# Residue replacements in a nanobody against the molybdopterin synthase sulfur carrier subunit

The target is the molybdopterin synthase sulfur carrier subunit from Pseudomonadota.

Target sequence: MDTAVKENAQQSGITVRVRFIGDLPAITGQRTRTVNLPKGATVASLFESLTQTYGKDFSLRLFSRPGKLHHTIFIFVDGEDYNERDGLAAKLGESSEVELLMLPVICGG

Starting nanobody, numbered sequentially along the chain: DVQLVESGGGLVQPGGSLRLSCAYSGSDSIIFIIDWYRQAPGKERELVAGIDFLGAFYADSTNYADSVKGRFTISRDSAKNTVYLQMNSLKPEDTAVYYCNADGLAGRKLRNYWGQGTQVTVSS

All structures and binding outcomes here are computed, and none is measured.

## 1. p.Ala106Ile

The first mutant carries p.Ala106Ile in the binder's CDR3 and is predicted to be neutral for binding. Neither alanine nor the larger isoleucine keeps a contact with the target, so the added hydrophobic surface apparently goes unused. The starting nanobody remains the working design.

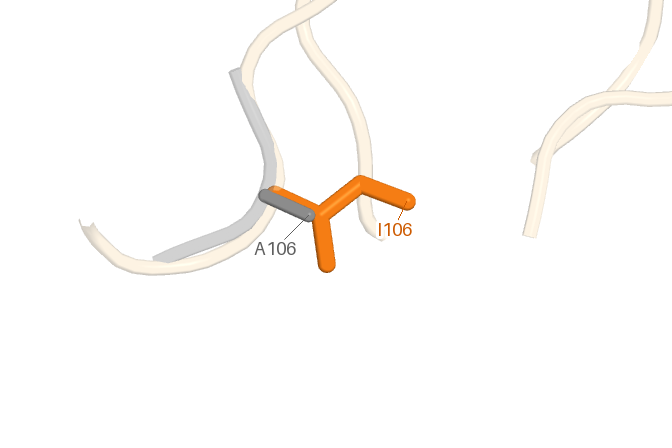
Binder replacement p.Ala106Ile, with the old side chain gray and the new one orange; target residues, blue in close-ups, are too distant to appear here. Throughout, dashed lines are the polar contacts of just the one model drawn; a bond that most other predictions lack is treated as absent in the text.

## 2. p.Tyr58Lys

The CDR2 mutant p.Tyr58Lys is predicted to engage the target less strongly than the working design and is discarded. Tyr58 rests against target Asp23 and Ala26 and hydrogen-bonds to target Arg61. Lysine forms a salt bridge with Asp23 but brings its positive charge near Arg61, which probably offsets that gain. Binder Ile33 also loses contact with target Arg31.

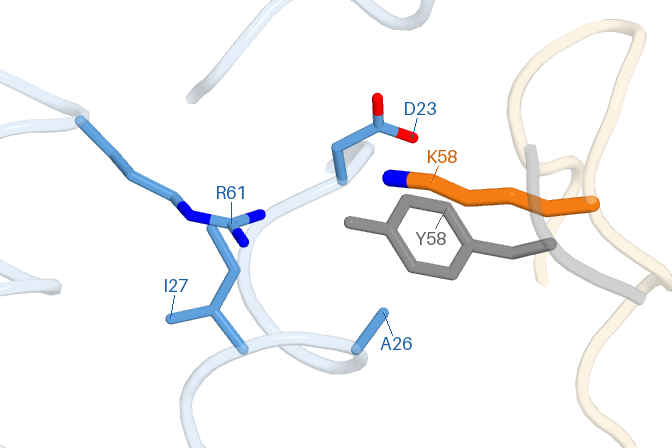
Replacement p.Tyr58Lys beside target Asp23, Ala26, Ile27 and Arg61.

## 3. p.Phe32Val/p.Leu105Ile

In predicted binding, p.Phe32Val/p.Leu105Ile is a large step backward. In the working design, CDR1 Phe32 covers target Ile21, Gly22, Leu101, Leu103 and Pro104, while CDR3 Leu105 meets target Phe74 and Leu101. The mutant cannot be placed reliably on the target. Altering both hydrophobic contacts may leave too little support in this background, but neither replacement can be blamed alone.

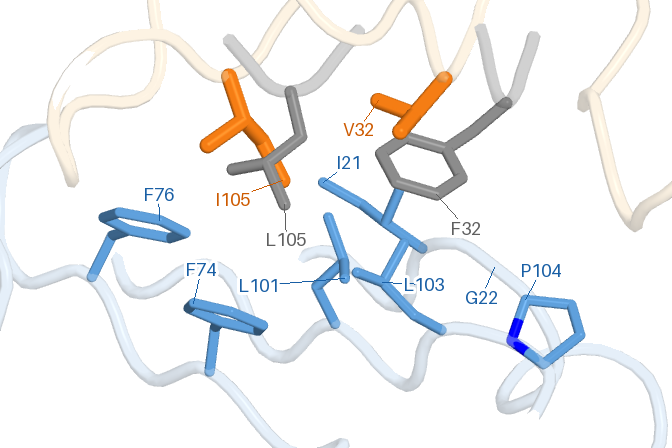
Replacements p.Phe32Val/p.Leu105Ile among target residues including Ile21, Phe74, Phe76 and Leu101.

## 4. p.Asp52Glu/p.Gly55Phe/p.Arg108Asp

With p.Asp52Glu/p.Gly55Phe/p.Arg108Asp, binding is expected to fall sharply. Binder Asp52 and Arg108 form salt bridges with target Arg31 and Asp81, respectively, and the Gly55 backbone hydrogen-bonds to target Asp23. No dependable arrangement emerges for the mutant. Repulsion between the new Asp108 and target Asp81 is one plausible cause, and crowding by Phe55 is another.

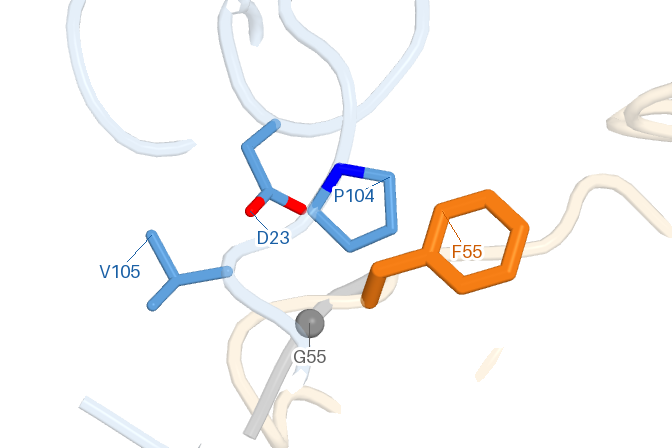
Replacement p.Gly55Phe beside target Asp23, Pro104 and Val105.

## 5. p.Gly55Ser

The CDR2 replacement p.Gly55Ser is computed to be strongly destabilizing for binding. Serine still hydrogen-bonds to target Asp23, and binder Ile33 and Leu54 find new packing. However, binder Ala56 loses its backbone bond to target Val105, while binder Phe32 and Ile33 part from target Pro104 and Arg31, respectively. The cost may lie in this wider rearrangement.

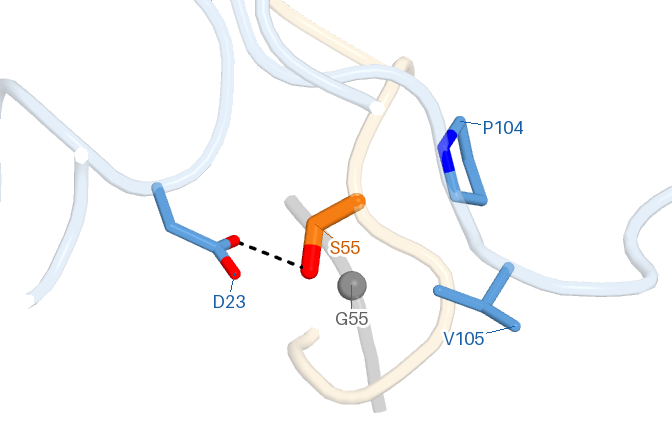
Replacement p.Gly55Ser with target Asp23, Pro104 and Val105.

## 6. p.Leu105Ile/p.Leu110Tyr

The CDR3 mutant p.Leu105Ile/p.Leu110Tyr is predicted to engage the target more strongly and becomes the working design. Tyr110 retains leucine's contacts with target Ile21, Phe76 and Glu99 and extends to Gly79 and Leu101. It also hydrogen-bonds to target Arg19 and pairs its backbone with that of Gly79. A ring tipped with a hydroxyl seems well suited to these strands, where hydrophobic and charged residues lie together. Binder residue 105 meanwhile moves from target Phe74 and Leu101 to Phe76, so the gain cannot be assigned to tyrosine alone.

The binder also shifts. Its Ile33 and Leu54 reach target Ile21, and its Asp52 bonds to the backbone of target Gly22. In exchange, binder Ile33 and Asp35 release target Arg31, and binder Phe32 leaves target Pro104.

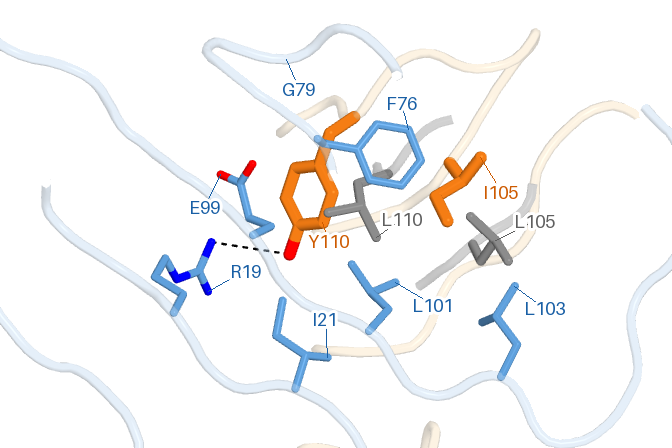
Replacements p.Leu105Ile/p.Leu110Tyr among target residues including Arg19, Ile21, Phe76, Gly79 and Leu101.

## 7. p.Asp52Thr/p.Lys109Asn

For modelled binding, p.Asp52Thr/p.Lys109Asn is a major setback from the new working design. Binder Asp52 holds the backbone of target Gly22, and binder Lys109 forms a salt bridge with target Glu80. Both charges disappear in the mutant, whose position on the target is uncertain. Losing either polar interaction could account for the result.

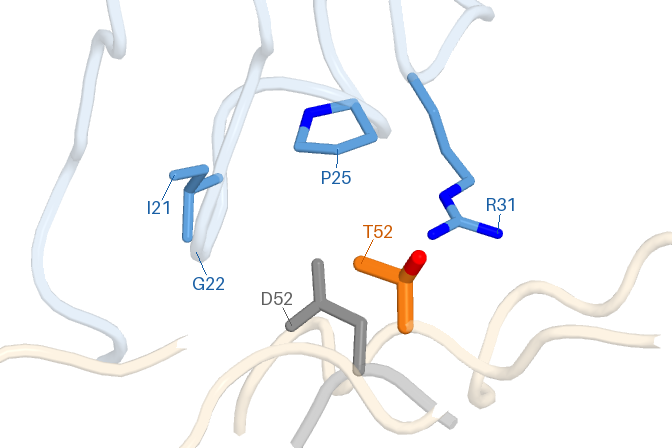
Replacement p.Asp52Thr near target Ile21, Gly22, Pro25 and Arg31.

## 8. p.Gly55Ala

With p.Gly55Ala, binding is expected to increase, and the replacement joins the working design. Glycine only grazes target Gly22 and Asp23, whereas alanine settles against Gly22. Binder Ala59 gains a backbone hydrogen bond to target Asp23 and packing against Asp23 and Pro25, although binder Leu54 and Phe57 give up contacts in this region. A methyl group may fill a small gap and steady CDR2. Serine's poorer result could reflect its polarity or the earlier background in which it appears.

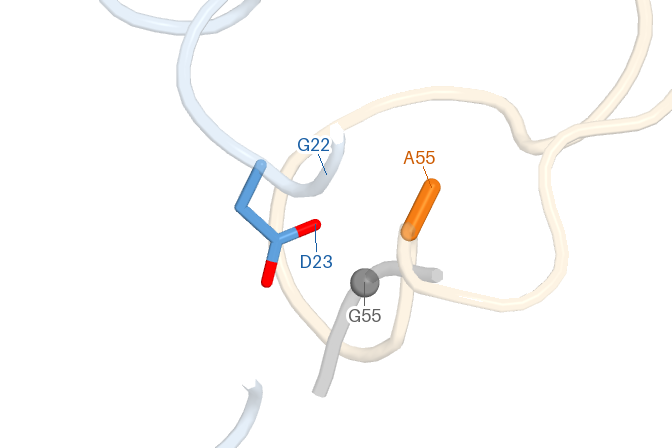
Replacement p.Gly55Ala beside target Gly22 and Asp23.

## 9. p.Phe32Val/p.Ala56Ser/p.Lys109Arg

The combination p.Phe32Val/p.Ala56Ser/p.Lys109Arg is predicted to stabilize binding, and all three replacements are carried forward. Val32 keeps target Ile21 but no longer reaches Leu101. Ser56 gives up packing against target Pro104, retains the backbone bond to target Asp23 and adds a side-chain bond to it, while binder Phe57 and Tyr58 lose their bonds to that aspartate. Arg109 lies against target Glu80 without lysine's salt bridge.

The serine hydroxyl is a plausible source of the gain, but its effect is not isolated. Val32 and Ile105, unfavorable together in mutant 3, now coexist, perhaps because Tyr110 supports the same hydrophobic patch.

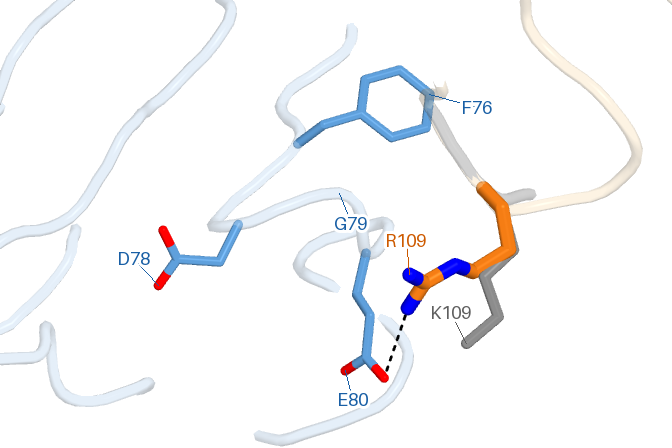
Replacement p.Lys109Arg with target Phe76, Asp78, Gly79 and Glu80.

## 10. p.Ala55Tyr/p.Tyr110Arg

The p.Ala55Tyr/p.Tyr110Arg mutant is predicted to engage the target far less strongly than the working design. It yields no trustworthy complex, so only the old contacts offer clues. Tyrosine may be too large where Ala55 meets target Gly22, and arginine is probably a poor substitute for a ring lying on target Ile21, Phe76 and Leu101.

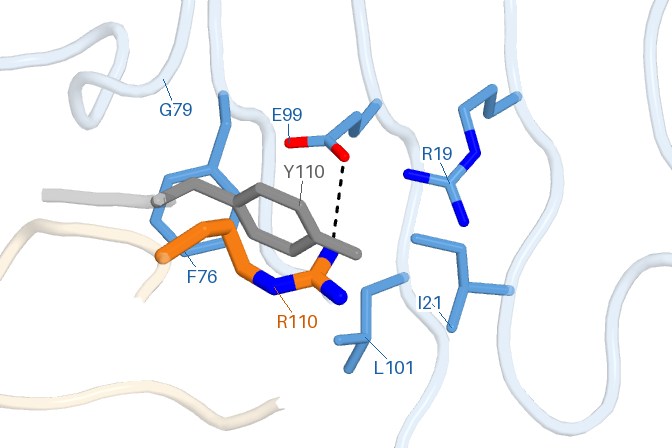
Replacement p.Tyr110Arg among target residues including Arg19, Ile21, Phe76 and Glu99.

## 11. p.Phe57Asn/p.Asn112Ser

In predicted binding, p.Phe57Asn/p.Asn112Ser is neither a gain nor a loss, and the working design stands. Neither original residue has a lasting contact at this stage. Asn57 merely brushes target Asp23 and Ser112 finds no partner, so the interface changes little.

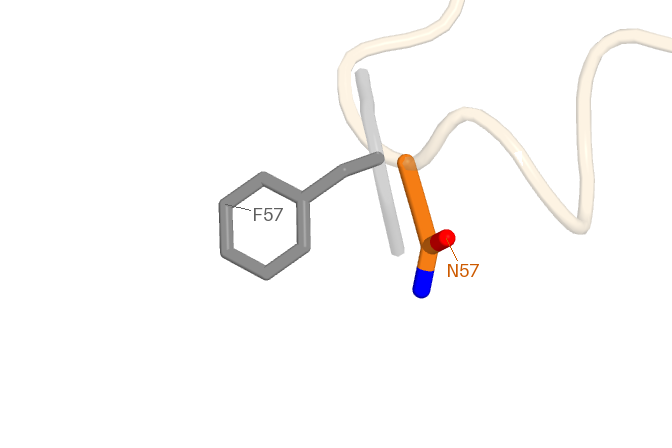
Replacement p.Phe57Asn, with no target residue near enough to draw.

## 12. p.Val32Tyr/p.Leu54Phe/p.Tyr110Trp

With p.Val32Tyr/p.Leu54Phe/p.Tyr110Trp, binding is expected to decrease greatly. Tyr32 reaches target Leu101 and Leu103, but Phe54 abandons those leucines and only skims target Gly22, Asp23 and Pro104. Trp110 preserves tyrosine's contacts except that with Leu101.

Elsewhere, binder Ser56 loses its hydrogen bonds to target Asp23, and binder Arg108 its backbone pairing with target Asp81. New links from binder Asp52 to target Arg31 and from binder Arg109 to target Asp78 evidently do not compensate. Together, the larger rings may push the loops out of register.

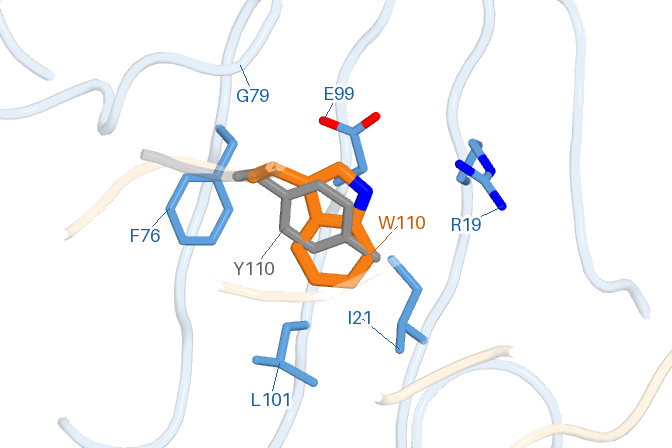
Replacement p.Tyr110Trp among target residues including Ile21, Phe76, Gly79 and Leu101.

## 13. p.Gly104Val/p.Asn112Ser

The CDR3 pair p.Gly104Val/p.Asn112Ser is computed to be neutral for binding and is not retained. Neither position touches the target consistently, before or after. Binder Val32 gains contact with target Leu101, without evident benefit.

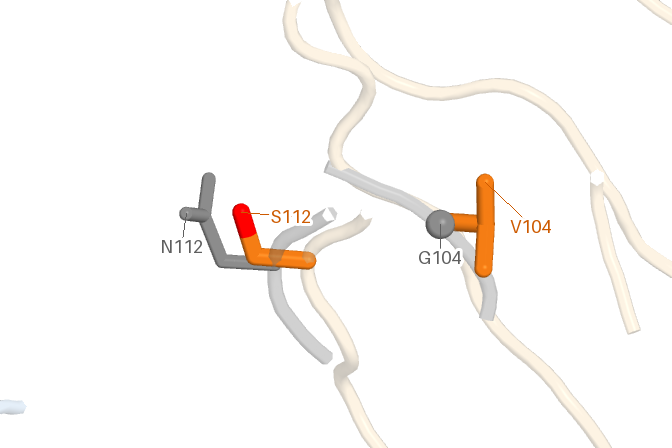
Replacements p.Gly104Val/p.Asn112Ser, with no target residue within drawing distance.

## 14. p.Leu54Val/p.Tyr110Val

The p.Leu54Val/p.Tyr110Val mutant is predicted to hold the target much more weakly than the working design. Leu54 lies against target Leu101 and Leu103, while Tyr110 spans target Ile21, Phe76, Gly79, Glu99 and Leu101. The mutant has no well-defined placement. Valine is probably too short to preserve this packing at one or both positions.

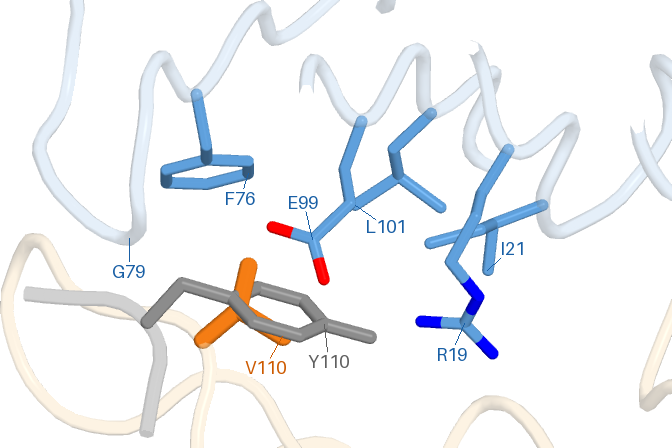
Replacement p.Tyr110Val among target residues including Ile21, Phe76, Glu99 and Leu101.

## 15. p.Ser29Ala

For modelled binding, p.Ser29Ala is neither an advance nor a retreat, and serine is kept. This CDR1 position makes no persistent target contact with either side chain, which suggests that its hydroxyl is dispensable.

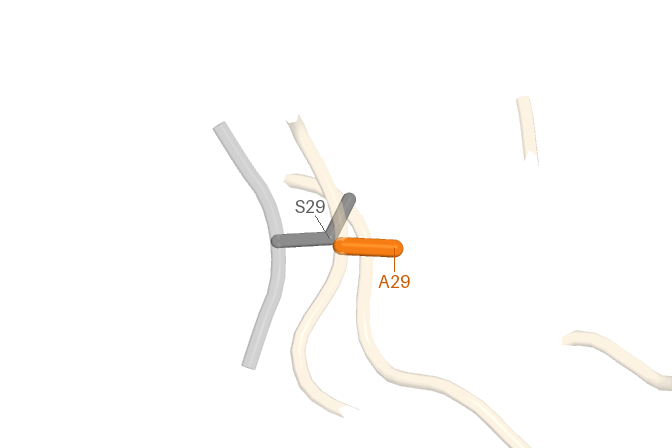
Replacement p.Ser29Ala, with no target residue close enough to show.

## 16. p.Phe53Leu

With p.Phe53Leu, binding is expected to stay level, and the working design is unchanged. Neither side chain at this CDR2 position engages the target steadily. The neighboring binder Leu54 loses contact with target Leu101 at no apparent cost.

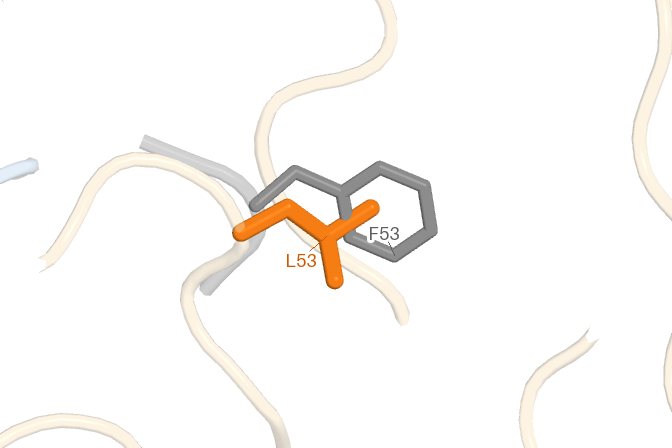
Replacement p.Phe53Leu, with the target too distant to draw.

## The final design and the target's preferences

The best design is mutant 9, which carries p.Phe32Val/p.Gly55Ala/p.Ala56Ser/p.Leu105Ile/p.Lys109Arg/p.Leu110Tyr relative to the starting nanobody. It is predicted to bind far better than that nanobody, and its interface is modelled with confidence.

Final sequence: DVQLVESGGGLVQPGGSLRLSCAYSGSDSIIVIIDWYRQAPGKERELVAGIDFLASFYADSTNYADSVKGRFTISRDSAKNTVYLQMNSLKPEDTAVYYCNADGIAGRRYRNYWGQGTQVTVSS

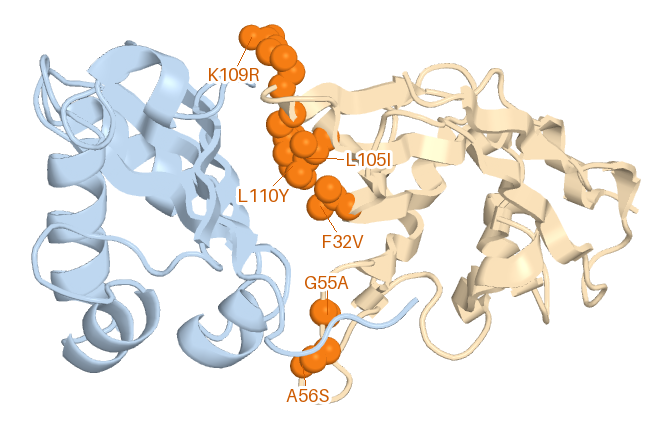
The final complex, with the target pale blue, the binder pale orange and side chains that differ from the start as orange spheres.

The predictions favor a binder that covers the target's hydrophobic patch at Ile21, Phe76, Leu101 and Leu103. Binder Tyr110 makes the broadest contact, supported by aliphatic side chains at Val32, Ile33, Leu54 and Ile105. Against the target's Gly22–Asp23 loop, they favor small residues: alanine at binder position 55 and, less certainly, a hydrogen-bonding serine at 56.

Polar contacts surround this core in the favored design. Binder Asp52 bonds to the backbone of target Gly22, and binder Asp103 pairs with target Arg19. Basic side chains at binder positions 108 and 109 face the target's acidic Glu80, Asp81 and Glu84, while the binder's framework residues Asp60, Thr62 and Asn63 meet target Arg31.

The replacements tried at binder positions 29, 53, 57, 104, 106 and 112 offer no predicted gain. In the starting background, the predictions disfavor serine at 55 and lysine at 58. On the evidence of combined replacements only, they also argue against aromatic bulk at 55, removing or reversing the charges at 52, 108 and 109, and exchanging Leu54 or Tyr110 for larger or smaller side chains.